Nanobody design against PRTRC system protein C from Halieaceae

The surface that the nanobody covered on PRTRC system protein C was made mostly of strands and loops. It took in the target's N-terminal stretch, a loop bearing both positive and negative charge, and a strand with backbone groups open to hydrogen bonding. All structures and outcomes here were computed rather than measured, with each effect judged by comparing modelled interfaces.

Target sequence: MAKQLQRVFVAGRLRIEDEHPRLDAEAAWKRMSSRYPHLRRAIVHDGTVRGGVLEIPLETPPAKTNG

Starting nanobody: QVQLVESGGGLVQAGGSLRLACIASGRNIGDLDVAWFRQAPGKEREFVAAIKLIHGSKYYGESVKGRFTISRDNAKNTVYLQMNRLKPEDTAVYFCAARRASDYIGVEPEDFDFWGQGTQVTVSS

In silico complex, binder last:
Amino acid sequence: MAKQLQRVFVAGRLRIEDEHPRLDAEAAWKRMSSRYPHLRRAIVHDGTVRGGVLEIPLETPPAKTNG
Amino acid sequence: QVQLVESGGGLVQAGGSLRLACIASGRNIGDLDVAWFRQAPGKEREFVAAIKLIHGSKYYGESVKGRFTISRDNAKNTVYLQMNRLKPEDTAVYFCAARRASDYIGVEPEDFDFWGQGTQVTVSS
């Protein structure tokens, strides 16, 4: 049986199990992001394989400031 | 089929940089998912980095994240591995490997169908 690497999205301490393993990470997150309003606009970074899991960092863009 | 030839290996001092190239022939690398593996003496082949066809998604082994960057130049039919801040533990034979592009995400040697012969990287302290 072929081994599909488990993919999780990571934002700080939050870990979100991927629901669309057949899509690339950016497309998968786009499909899932409506359920996570604070991460809707998150930047999807390159993944890291750690402990047999593909971790995909999500970076929230900084809030707009006067600076 | 696909033939892969690695180049760019050599001897470098710790903290230095090298750029490996994986040159493909027989098939356009725009149809392939490509990965680098490495094997140190007495160890199993270890996943280093991969770049997938669709959207150019990249992923890295934990030990090299932040130091190595994989990239692709379709015009030259070549995949590169830029290796920065090299450490003695990066010493290994580096292999380029490929498979036909798919939605599958794999990091095991058996997930890849085509292999280069390898290039030696030696990092001295």

Numbering runs sequentially along each chain, not by an antibody scheme, and all mutations were in the binder. At the start, the binder's CDR2 and adjoining framework lay along target residues D46 to R50, with binder K58, Y60 and E62 making backbone hydrogen bonds to the strand. CDR3 covered target A2 to L5 and reached target R7, R22, V49 and L54.

In round 1, D103N+G106L was predicted to be damaging. Binder D103 in CDR3 had formed a salt bridge with target R22, while G106 only grazed target K3. Asparagine keeps roughly the shape of aspartate without its charge, and leucine adds bulk and restricts the backbone. The variant could not be placed reliably on the target, and either mutation might have been responsible.

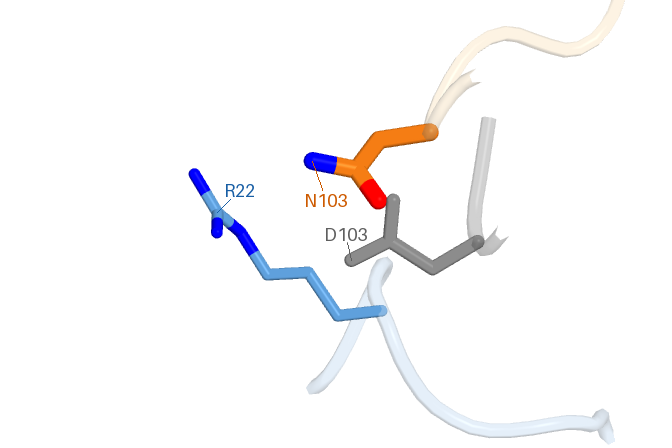
D103N near target R22, with the old side chain in gray, the new one in orange and target residues in blue. Throughout, dashed lines are the polar contacts of just the one model drawn; only those that persist from model to model count as bonds in the text.

Round 2 tried Y59T+G106L, which was also predicted to be damaging. Binder Y59 in CDR2 had rested against target G47 and L54. Glycine leaves room for a ring to lie close to the strand, a space that a short threonine would fill poorly. No dependable binding position emerged, however, and G106L may have contributed.

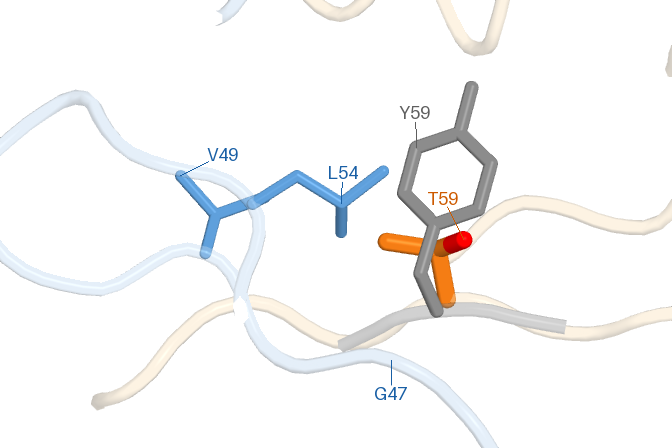
Y59T with target G47, V49 and L54.

S57Y+V107M, in round 3, was predicted to be severely damaging. Binder S57 in CDR2 had only brushed target D24, whereas V107 in CDR3 sat against the hydrophobic target residues L5 and V49. Both replacements were larger, so crowding was plausible, but the modelled complex was too uncertain to show where.

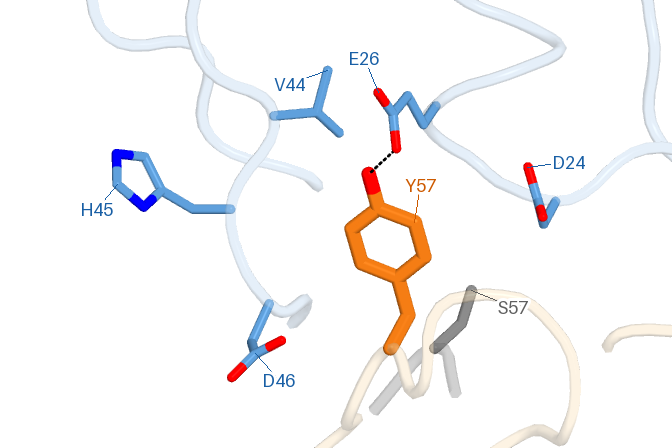
S57Y with target D24, E26, V44, H45 and D46.

Round 4 brought Y59M+D103V, a pair predicted to be damaging. It replaced the ring on target G47 and L54 with a flexible chain and removed the charge that paired with target R22. Both new side chains were hydrophobic, but the variant found no well-defined position, and the two effects could not be separated.

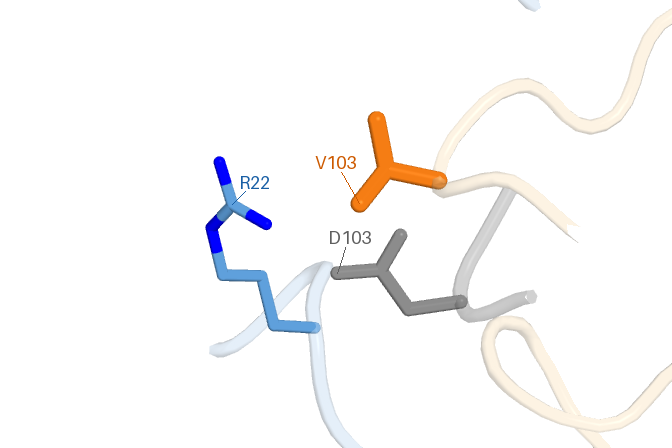
D103V beside target R22.

In round 5, S102N+Y104L was predicted to be tolerated, with no clear gain or loss. Binder position 102 in CDR3 made no lasting contact as either serine or asparagine. Y104 had lain against target A2, K3 and Q4 and hydrogen-bonded to the K3 backbone. Leucine kept only the packing on A2 and Q4, which suggested that the K3 interactions mattered little. The starting nanobody remained the best design so far.

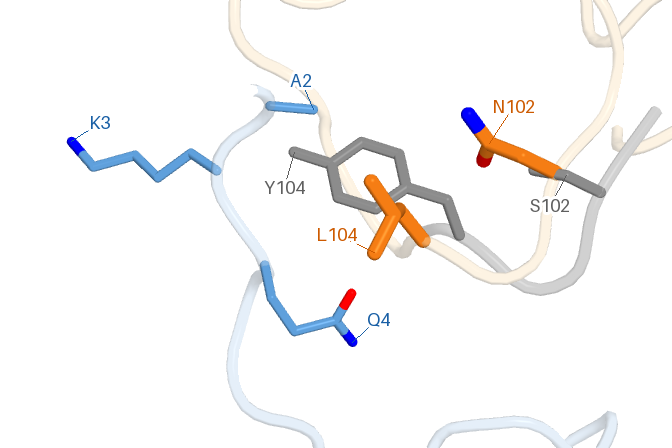
Y104L and S102N with target A2, K3 and Q4.

Round 6 tested Y59D alone, and it was predicted to be highly damaging. The tyrosine on target G47 and L54 gave way to a short, charged side chain, and the binder lost its defined placement. Aspartate probably could neither cover that nonpolar patch nor shed its water cheaply beside it.

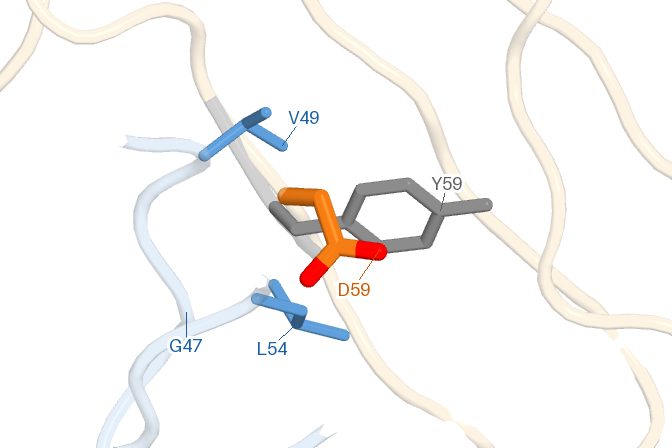
Y59D, laid onto the earlier design's pose, with target G47, V49 and L54.

Y59L+G106R followed in round 7 and was predicted to be very damaging as well. Leucine offered target G47 and L54 a nonpolar side chain without a flat ring, while arginine added positive charge near target K3. No trustworthy complex was obtained. Every replacement of binder Y59 had now fared badly, consistent with a need for the ring, although only aspartate was tested alone.

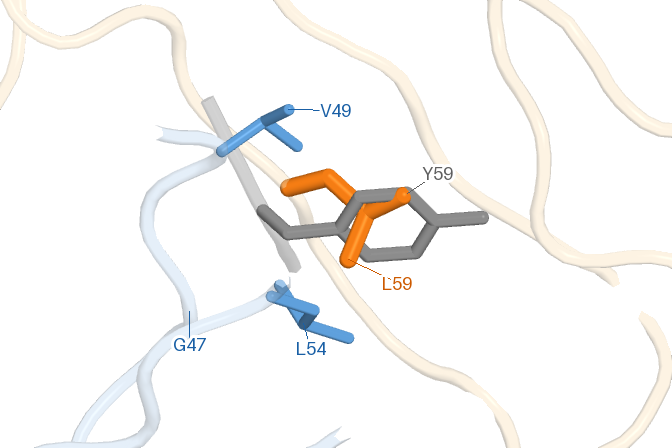
Y59L with target G47, V49 and L54.

In round 8, the single mutation K58E was predicted to be strongly damaging. Binder K58 in CDR2 had leaned on target D46 and made a backbone hydrogen bond with target G47. Glutamate could in principle keep that bond, yet the complex became uncertain. Repulsion from the acidic D46, loss of the lysine's packing, or both could account for this.

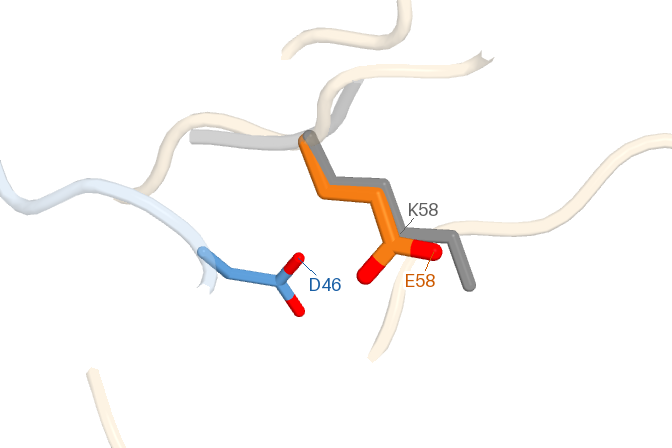
K58E, laid onto the earlier design's pose, beside target D46.

Y104L by itself, in round 9, was predicted to be tolerated. Leucine again touched target A2 and Q4 and gave up the tyrosine's contacts with target K3. The backbone hydrogen bond between binder I105 and target L5 also disappeared, at no clear overall cost. This edge of the interface appeared forgiving, but the mutation was not carried forward.

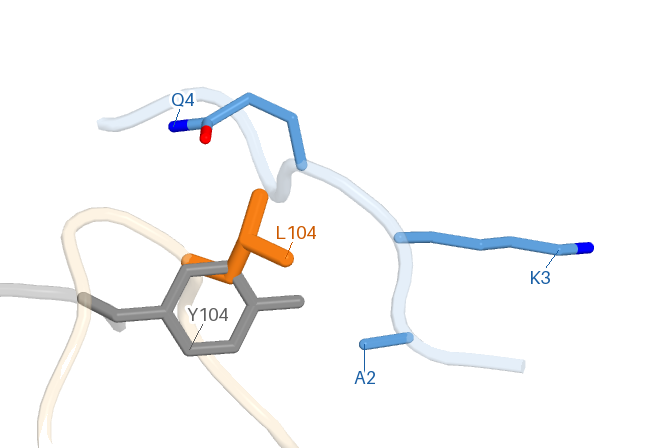
Y104L with target A2, K3 and Q4.

For round 10, S57R+D103G was predicted to be damaging. A long, positive side chain replaced the serine near target D24, and glycine removed the side chain that had paired with target R22. Arginine might have been expected to suit D24, but no convincing arrangement formed, and the loss could not be assigned to one mutation.

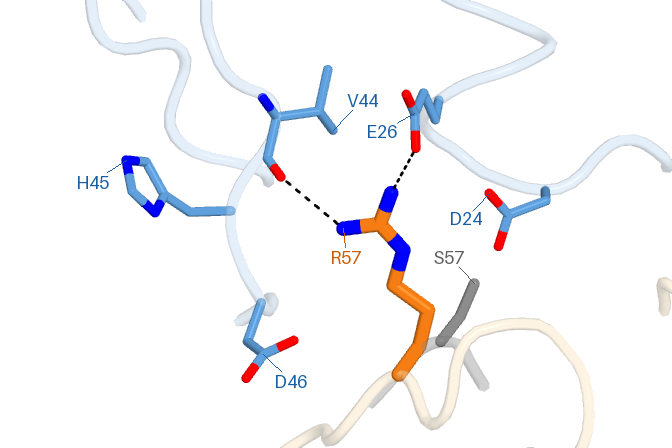
S57R with target D24, E26, V44, H45 and D46.

In round 11, S57E+D111N was predicted to be advantageous. Where serine had hardly reached target D24, binder E57 packed against it, formed a salt bridge with target R7 and hydrogen-bonded to the backbone of target A25. Binder D111 in CDR3 had made no stable contact, and N111 only skimmed target A2 and K3. The new contacts pointed to glutamate as the likelier cause, though removing the charge at 111 may also have helped. With both mutations, this became the best design so far.

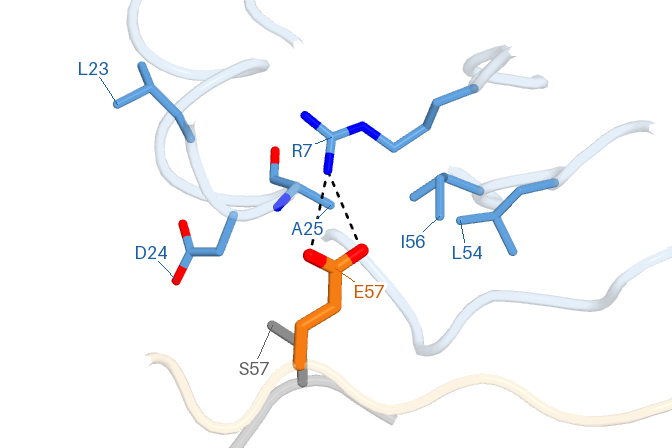
S57E with target R7, L23, D24, A25, L54 and I56.

Round 12 added K58N+V107Y to that design, and the pair was predicted to be severely damaging. Asparagine shortened and neutralized the side chain beside target D46, while tyrosine put a large ring where valine had met target L5 and V49. The binder's placement became unreliable. Since asparagine is uncharged, repulsion could not explain both losses involving position 58, but a need for lysine's length or positive charge could. Crowding at 107 was equally possible here.

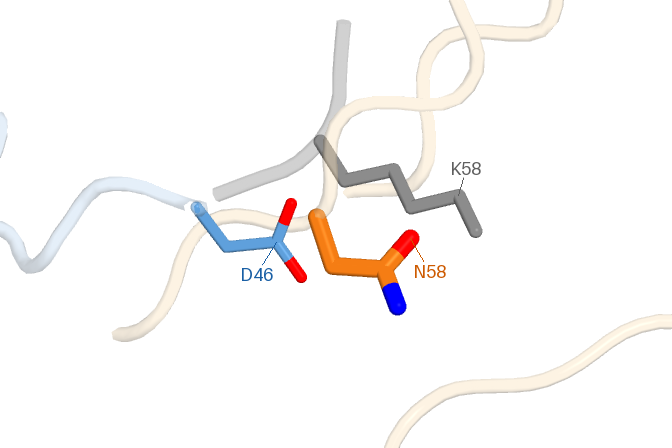
K58N beside target D46.

Y104K+G106Y, in round 13, was predicted to be advantageous. In the best design so far, binder Y104 touched target A2 and Q4, and G106 had no persistent contact. Afterwards K104 kept only Q4, and the new Y106 also packed against Q4. The ring may have supplied useful surface where glycine had none, though neither mutation was tested alone. Both were kept. Bulk at 106 was evidently acceptable in this setting, despite the earlier pairs containing leucine or arginine.

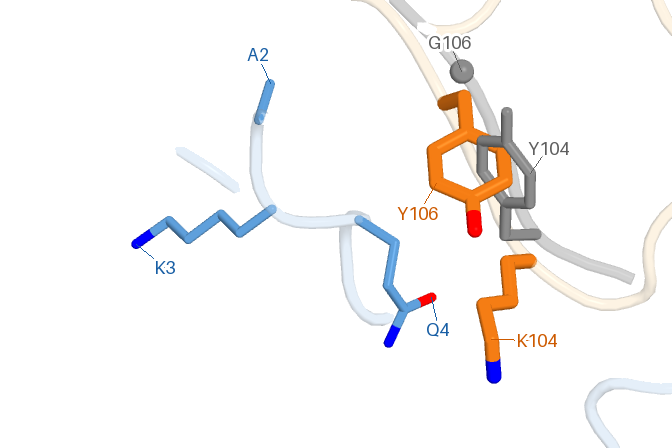
Y104K and G106Y with target A2, K3 and Q4.

In round 14, D103G alone was predicted to be damaging. The salt bridge and packing with target R22 were lost, leaving glycine in only faint contact with target P21 and R22. Binder I105 gained contact with target R7, but this did not compensate. The position seemed to need a side chain that engaged this loop, and aspartate was retained.

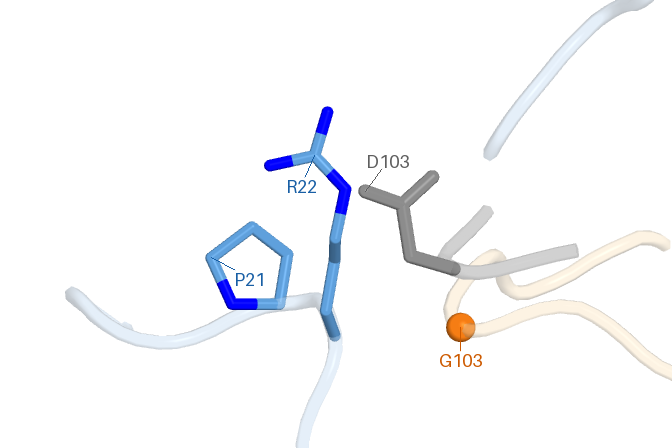
D103G with target P21 and R22.

Round 15 tried D103Y, which was predicted to be advantageous. Tyrosine gave up the salt bridge but packed on target P21 as well as R22. An aromatic ring can lie well against both proline and arginine, and this broader contact probably outweighed an exposed ion pair. The losses involving glycine, asparagine and valine fitted that reading, since they offered neither the charge nor the ring. This variant became the best design so far.

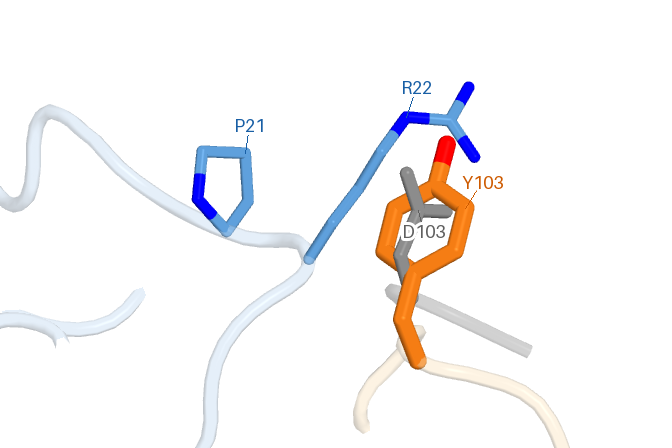
D103Y with target P21 and R22.

In round 16, E57S+Y103D restored two starting residues and was predicted to be strongly damaging. Binder S57 lost the salt bridge to target R7 and made only marginal contact with target D24. D103 regained its salt bridge to target R22 but lost target P21. Round 15 had already favored tyrosine at 103, and the larger difference here suggested that glutamate at 57 also contributed.

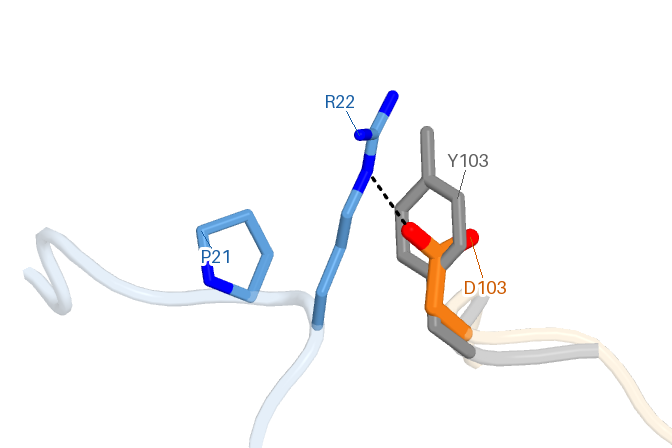
Y103D with target P21 and R22.

The best design overall came from round 15 and carried S57E+D103Y+Y104K+G106Y+D111N. It was predicted to be far better than the start, with a confidently modelled interface.

Final nanobody: QVQLVESGGGLVQAGGSLRLACIASGRNIGDLDVAWFRQAPGKEREFVAAIKLIHGEKYYGESVKGRFTISRDNAKNTVYLQMNRLKPEDTAVYFCAARRASYKIYVEPENFDFWGQGTQVTVSS

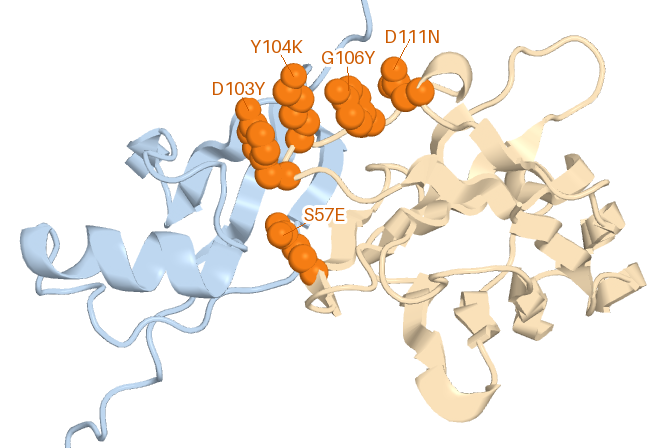
The whole final complex, with the target in pale blue, the binder in pale orange and side chains that differ from the start as orange spheres.

Taken together, the predictions favored a binder that kept its hold on the target strand, with K58 beside target D46, the Y59 ring over target G47 and L54, and the Y60 backbone bonded to target G47 and V49. Binder F47 on target V49, E62 paired with target R50, K65 on target D46 and T48, and I105 on target L5 and L54 also belonged to the final interface, but were never varied. Around this core, the predictions favored glutamate at binder position 57 to reach target R7, and tyrosine at 103 to cover target P21 and R22. Position 104 accepted leucine, and lysine there was favored together with tyrosine at 106, both against target Q4.

The clearest things to avoid, according to the predictions, were acidic residues at binder positions 58 and 59 and glycine at 103. Other replacements of K58 or Y59, tyrosine or arginine at 57, leucine or arginine at 106, and side chains larger than valine at 107 were also disfavored, though only as parts of pairs.